# A minibinder for a squalene cyclase domain protein

A tyrosine near the end of the target chain sets its broad aromatic ring at one edge of a largely helical site. The target is a squalene cyclase C-terminal domain-containing protein from Verrucomicrobiales, and the binder is a 79-residue minibinder. Every structure and binding effect here is computed, and nothing has been measured.

Target sequence: MKAALEWLGNNYTVDENPGMGAEGLFYYYHTMAKALATAGIDQLKTKSGAVNWTAELSHKLIILQNSDGSWANTVSGRWMESDPVLVTAYTVLALEQVYRAMK

Starting binder: QAVTRVIERDEDGRPVERYRDENGVSLAMSADGSALKVVDANGEDPDAESLARMLRENPDLASRVQRPLRRLLRRLLRQ

The predicted pose of the binder on its target:
């Protein structure tokens, strides 16, 4: 747990799966959000300073949402992310962790 | 028949829509953007494949979360 949080503080971004571009992007969003919410972190210390990760992730995910309410990985199908229903499931789980972290 | 829908009340008395599929996966959300929760049949975090099955059986369910998510975003961004 501590090693994962250290890695995340050094690698945090909402613009890619760190080091992997768009591969597994939505799995990363869920995994990141779960780790941060479980650790009770609101302000994550990163190399670029402290970030409010719940706001940044929520903003990104809502921008990425399709008009029908779904999400899709339009850049990479790796890690089963060619399936927009699975991508949508990862996204809903990530947003649940945002709600968990806010209360 | 694949998903049942129930209105529940949270601890503040506000309505929450809860959807449950045949496998026991449950998604609950409020219209005011204050709640979103997903649990499996045991009350634990479901895997993404289980939730994907629920969404696949009820494709309009994803669109039903749009309003709560947009309200959450407005609270977080503070104009």
């Amino acid at each position: 747990m501590k090693a994962a949080l250290e890695w995340l503080g050094n690698n945090y971004t909402v613009d890619e799966n760190p080091g992997m571009g768009a591969e597994g992007l939505f799995y990363y969003y869920h995994t990141m959000a779960k780790a941060l919410a479980t650790a009770g972190i609101d302000q994550l210390k990163t190399k670029s300073g402290a970030v409010n990760w719940t706001a940044e992730l929520s903003h990104k995910l809502i921008i990425l949402q399709n008009s029908d309410g779904s999400w899709a990985n339009t850049v990479s199908g790796r890690w089963m992310e060619s399936d927009p229903v699975l991508v949508t499931a990862y996204t809903v789980l990530a947003l649940e962790q945002v709600y968990r972290a806010m209360k | 028949q694949a998903v049942t829908r129930v209105i529940e009340r949270d601890e503040d008395g506000r309505p929450v829509e809860r959807y449950r599929d045949e496998n026991g996966v449950s998604l609950a959300m409020s219209a005011d953007g204050s709640a979103l929760k997903v649990v499996d049949a045991n009350g634990e975090d479901p895997d993404a494949e289980s939730l994907a099955r629920m969404l696949r059986e009820n494709p309009d369910l994803a669109s039903r979360v749009q309003r709560p998510l947009r309200r959450l975003l407005r609270r977080l961004l503070r104009q």

All mutations are in the binder. Each candidate is built from and compared with the baseline, the best design so far, and its mutations carry forward only if it ranks better.

## Helix 1 and its neighbours

How does L27Y+L51R+R75V fare?

It ranks far worse and cannot be placed reliably on the target. Binder L27 and R75 have no steady contacts, but L51 in helix 1 rests on target A89, V92 and L93. A charged arginine probably suits that nonpolar patch poorly.

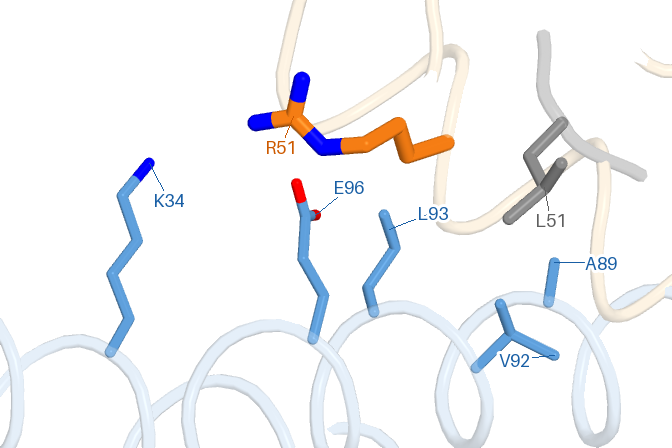
L51R is overlaid on the baseline pose near target A89, V92 and L93, with the old side chain gray, the new one orange and target residues blue. Dashes in these pictures mark polar contacts in a single prediction; the text follows the consensus of the predictions, so the two can differ.

What follows from L27Y+D45L+A62S+L69F?

Predicted affinity is far lower, and the binding mode is uncertain. Leucine cannot keep the salt bridge from binder loop residue D45 to target K34, while phenylalanine adds bulk where L69 in helix 2 meets target W71. Either could matter.

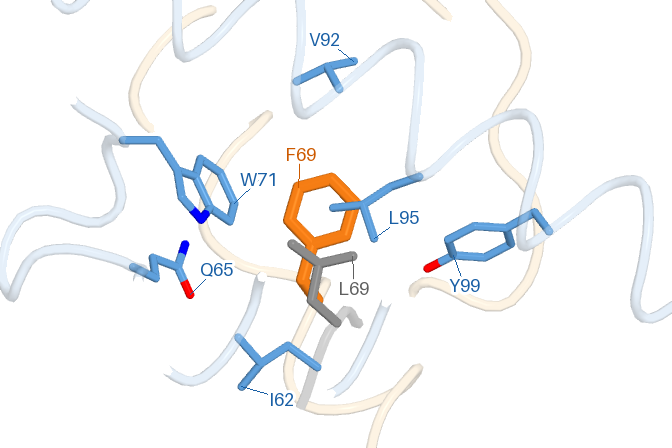
L69F is shown with target I62, W71 and L95.

Where does A48S+A52E+L55S rank?

It scores far below the baseline, with no dependable pose. In helix 1, A48 lies against target Y90, A52 against target V85 and L86, and L55 grazes target V85 and T88. Making all three polar likely spoils a hydrophobic face.

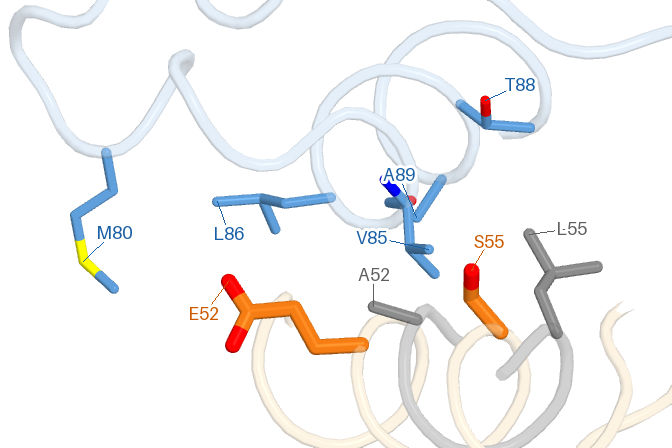
A52E and L55S are overlaid on the baseline pose beside target V85, L86 and T88.

## Strand 4 and the end of helix 2

What does L36N+D45N+P68L do?

Predicted affinity is about unchanged. In strand 4, L36 covers target L95, E96 and Y99, whereas asparagine keeps only E96. Binder N45 gives up the salt bridge to target K34 but also removes a negative charge near target E96. That relief, and a new contact from binder L69 to target V92, may offset the losses.

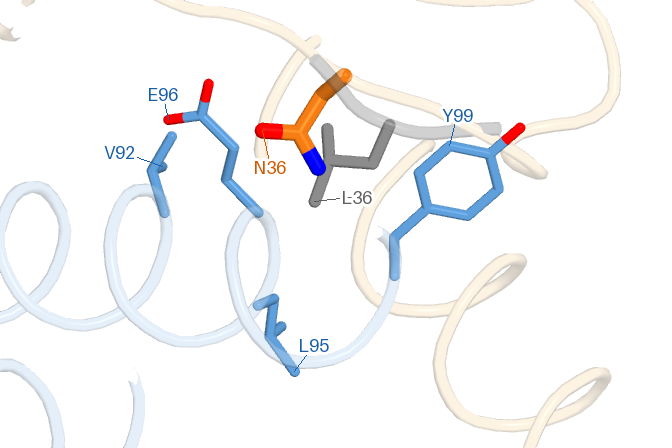
L36N appears with target L95, E96 and Y99.

How does L36K+V38L+L51P+L76E compare?

It ranks far worse, and no reliable complex emerges. Charges replace the binder leucines facing target Y99 and M102, and V38 grows beside target L93 and E96. Proline may also distort helix 1, so there are several plausible causes.

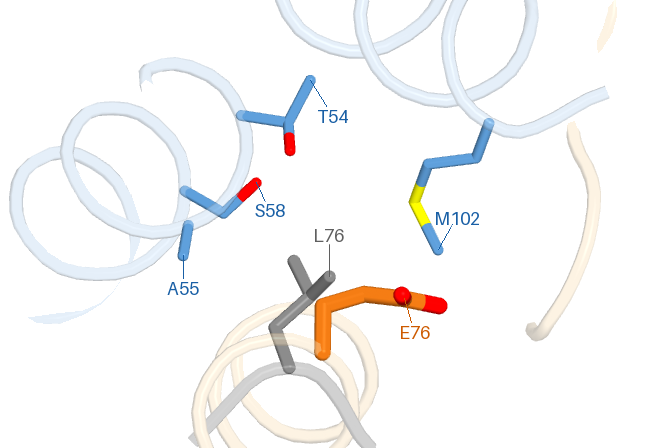
L76E is overlaid on the baseline pose near target A55, S58 and M102.

What is the effect of R18V+Q66N+L76I?

The candidate scores level with the baseline. In helix 2, N66 hydrogen-bonds to target Q65, where glutamine leaned on target G69. Binder I76 keeps target M102 and adds A55, so isoleucine seems an acceptable substitute. Binder position 18 makes no lasting contact either way.

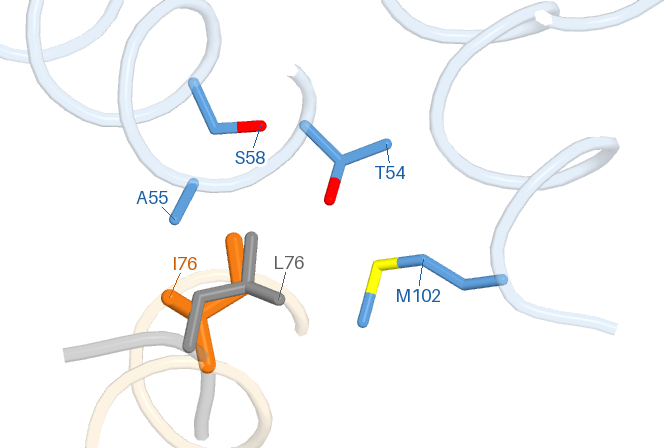
L76I is drawn with target A55 and M102.

How does S34D+L36M+R56V+L76V turn out?

Predicted affinity is much lower, with no trustworthy pose. Valine cannot form the salt bridge from R56 in helix 1 to target D83. The other mutations add a charge near target Y99 and reshape the side chains facing target Y99 and M102. Their effects cannot be separated.

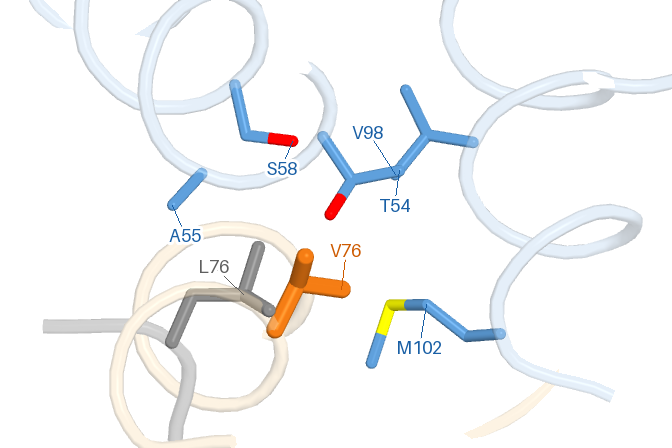
L76V is overlaid on the baseline pose near target V98 and M102.

## The faces of the two helices

What happens with L51H+L69M+L73H?

The result ranks worse. Binder M69 extends from target W71 to I62 and L95, and H73 still meets target I62. However, binder H51 loses target L93, and binder L77 leaves target H59. Polar histidines may be poor replacements for leucines on these nonpolar surfaces.

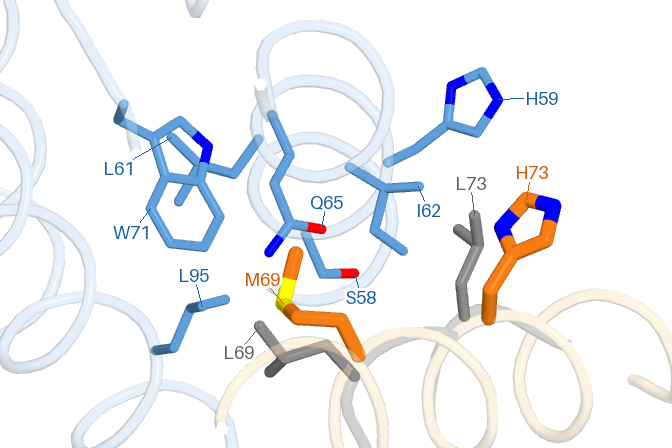
L69M and L73H are shown with target I62, W71 and L95.

Where does A35Q+L36S+L76I land?

It scores below the baseline. Binder S36 hydrogen-bonds to target E96 but no longer covers L95 or Y99, and binder V38 loses target L93. Binder I76 touches target V98 and M102, and binder K37 and D45 gain hydrogen bonds. Thinner strand packing may be the cost, though L36N shed similar contacts in a candidate that held level.

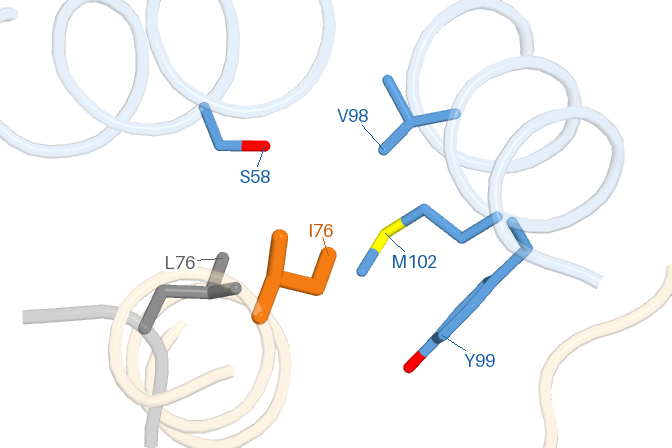
L76I is shown near target V98 and M102, with the old binder overlaid on the new pose.

How does L51T+R56H+R75P perform?

Predicted affinity is far lower, and the pose is unresolved. Threonine offers less nonpolar surface to target A89, V92 and L93, and histidine is a weak stand-in for arginine opposite target D83. Proline could disrupt helix 2 even from a position without steady contacts.

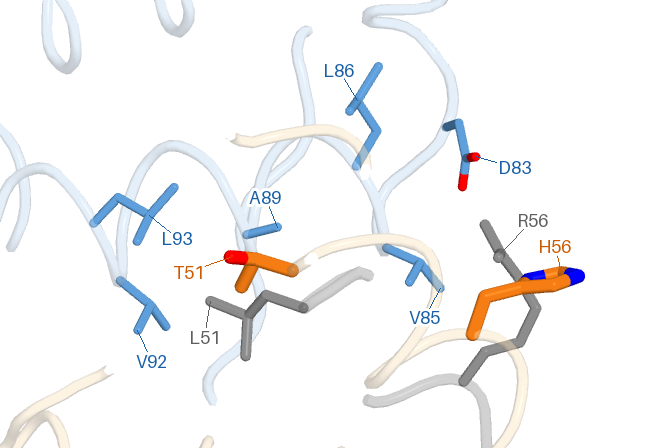
L51T and R56H appear with target D83, V85, A89, V92 and L93.

What comes of G33R+R70L+L73M+L77N?

It ranks worse. Along helix 2, L70 meets target Q65, M73 spreads over target S58, L61, I62 and L95, and N77 hydrogen-bonds to target S58. But binder R33 loses glycine's backbone hydrogen bond to target Y99, and binder L36 slips off target L95. The loop may need glycine's flexibility to make that bond.

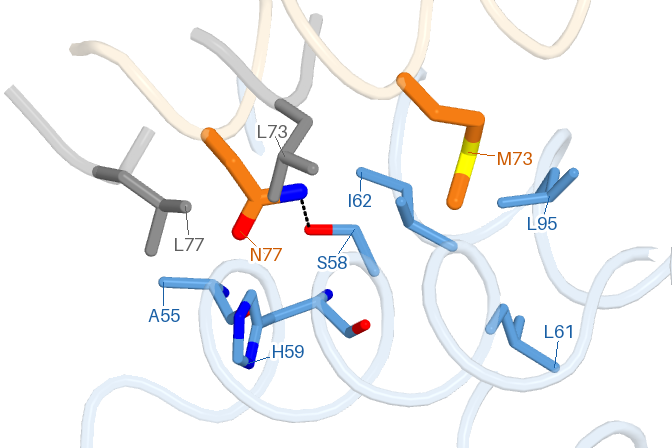
L73M and L77N are drawn with target S58, H59, I62 and L95.

## The strand edge and surrounding helices

What does V38F+R56K+Q66N yield?

It scores far below the baseline and has no convincing pose. Q66N has already appeared without apparent harm, and lysine keeps the charge facing target D83. Suspicion falls on the bulky phenylalanine, which may disturb the backbone hydrogen bond from binder position 38 to target E96.

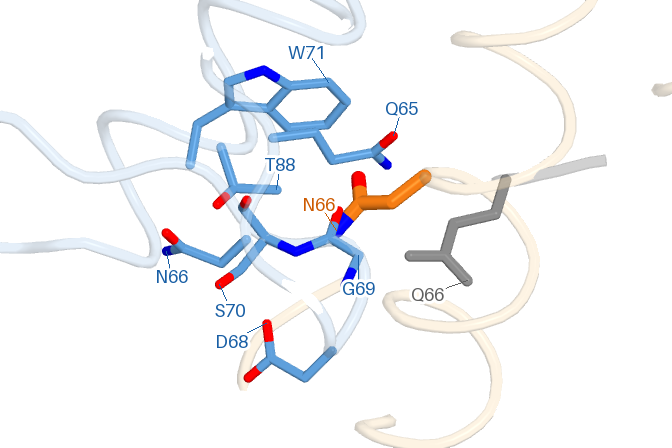
Q66N is overlaid on the baseline pose near target Q65, G69 and W71.

How does S34L+L36A+L69P+L76F rank?

It ranks far worse. Binder L34 gains contact with target Y99, but A36 only brushes target E96, P69 loses target W71, and F76 trades target M102 for S58. Lost hydrophobic packing and a proline within helix 2 are likely contributors.

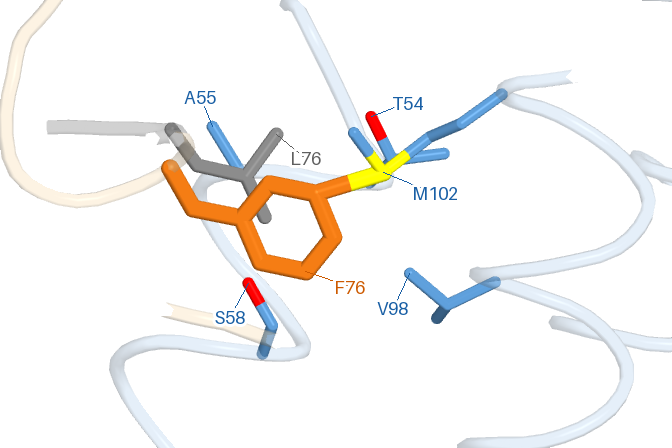
L76F is shown with target S58 and M102.

What results from V38K+L51M+R56W+S63T?

Predicted affinity is much lower, with no reliable placement. Lysine might pair with target E96, but it replaces a compact valine that also meets target L93. Methionine alters the fit on target A89 and V92, and tryptophan removes the charge opposite target D83. Every candidate changing binder V38 or L51 has ranked worse, though always alongside other mutations.

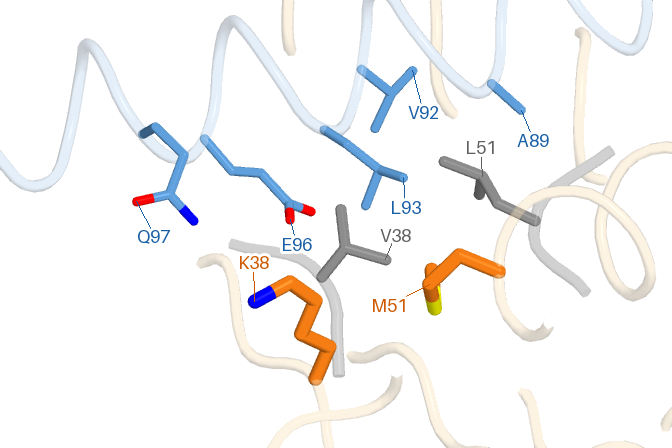
V38K and L51M appear with target A89, V92, L93 and E96.

How does L27K+D47N+L72A+L76I do?

It scores far below the baseline, and its pose is uncertain. L76I is tolerated in an earlier candidate, and binder L27 and D47 have little or no target contact. Shrinking L72, which rests on target Y99, is a plausible cause, although L27K might affect the binder's own fold.

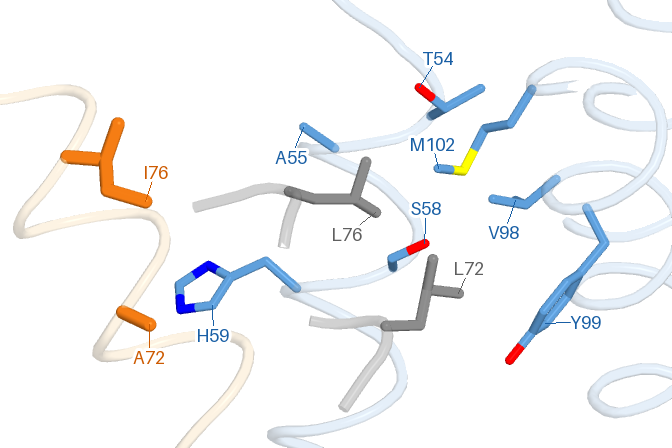
L76I and L72A are overlaid on the baseline pose near target Y99 and M102.

What is the outcome of A35L+R56Y+A62Y?

Predicted affinity stays about the same. Binder Y56 keeps target V85 but loses the D83 salt bridge, while binder Y62 newly reaches target V85 and T88. Binder L35 still only skims target Y99, and D45 gains a salt bridge to target R100. The bridge to D83 thus appears dispensable, at least when other contacts are added.

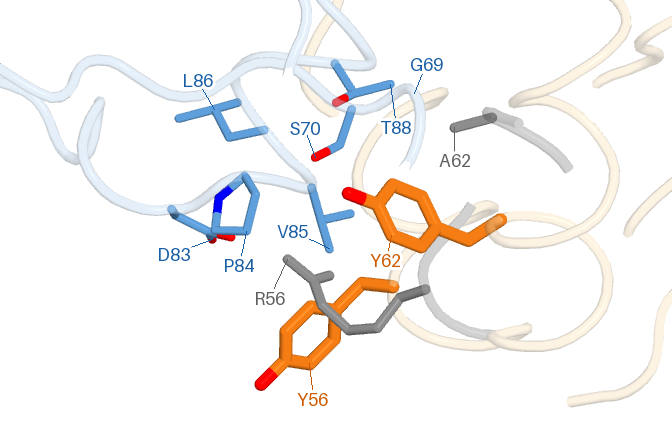
R56Y and A62Y are drawn with target D83, V85 and T88.

## The loop leading into helix 1

How does D45E+A52M+Q66L+L72I compare?

It ranks better and becomes the baseline. Binder E45 keeps the salt bridge to target K34, hydrogen-bonds to target H30 and Q97, and lies against target L93, which binder V38 releases. Glutamate's extra reach may help, even with target E96 still nearby. Binder M52 stays on target V85 and L86, L66 touches target G69 and S70, and I72 keeps target Y99. The four mutations share the credit.

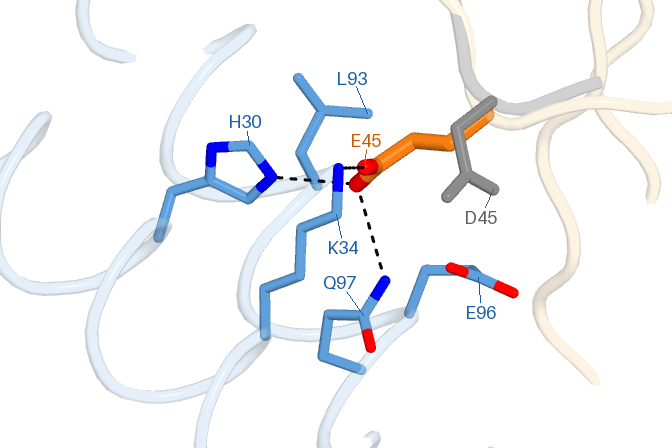
D45E is shown with target H30, K34, L93, E96 and Q97.

What does L36I+E45Y+A48M do?

Predicted affinity is lower than the new baseline's. Binder Y45 retains target L93 but loses the salt bridge and both hydrogen bonds, and I36 loses target Y99. Binder M48 spreads from target Y90 to L86 and L93, while P46 and L51 shed contacts. The added packing apparently fails to make up for these losses.

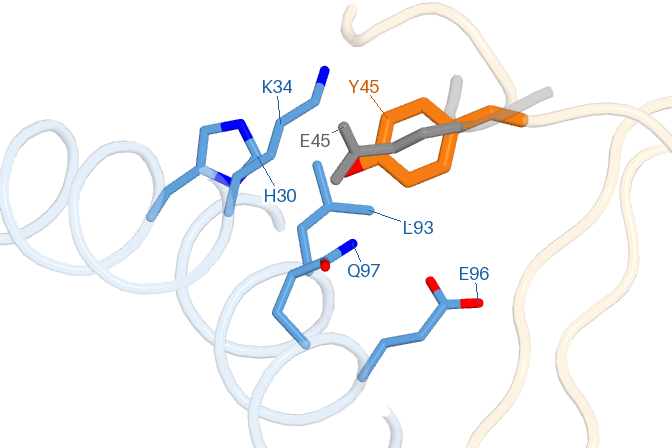
E45Y appears with target H30, K34, L93 and Q97.

Where does A35S+K37R+E49F rank?

It scores above the baseline and replaces it. In helix 1, E49 has no steady partner, whereas phenylalanine settles on target M80 and L86. Binder L55 also engages target T88 and A89, and helix 2 exchanges some contacts. Binder S35 still just grazes target Y99, and R37 loses lysine's salt bridge to target E96. The new aromatic packing is the likeliest benefit, though it is not tested alone.

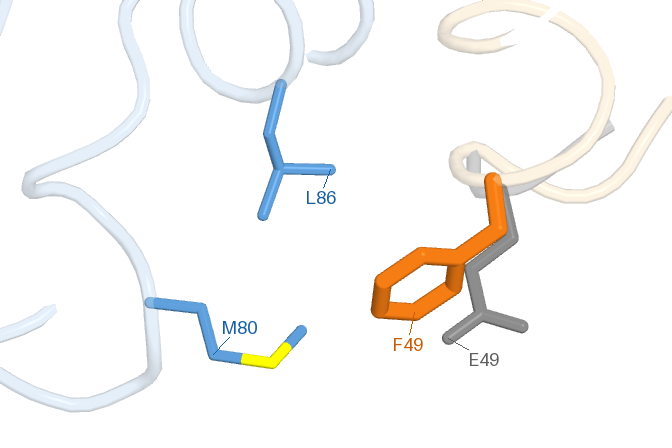
E49F is drawn with target M80 and L86.

## What the target asks of a binder

The best design carries A35S+K37R+D45E+E49F+A52M+Q66L+L72I. It ranks better than the start, and its interface is predicted with confidence.

Final binder: QAVTRVIERDEDGRPVERYRDENGVSLAMSADGSSLRVVDANGEEPDAFSLMRMLRENPDLASRVLRPLRRILRRLLRQ

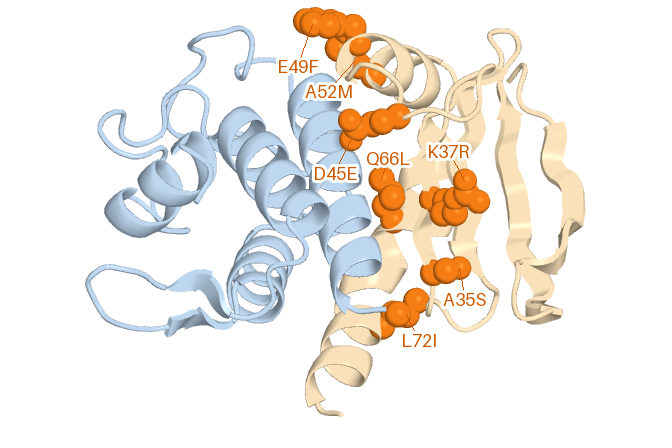
The final complex shows the target in pale blue and the binder in pale orange, with side chains that differ from the start as orange spheres.

The predictions favor a hydrophobic face on helix 1: A48 on target Y90, F49 on target M80 and L86, L51 on target A89, V92 and L93, M52 on target V85 and L86, and L55 on target T88 and A89. They also favor glutamate at binder position 45, long enough to join target H30, K34 and Q97. Binder R56 pairs with target D83 but seems more negotiable.

Near the strand, the favored design keeps G33 and V38 for their backbone hydrogen bonds to target Y99 and E96, with L36 covering target L95 and Y99. Helix 2 supplies aliphatic side chains, with L66 on target V92, L73 on target I62, L95 and Y99, L76 on target Y99, and L77 on target A55 and S58.

The predictions argue against polar or charged residues on the hydrophobic face of helix 1, prolines within the helices, larger side chains at binder position 38, and replacing L51. Since mutations always come in groups, these are trends rather than effects established for single residues.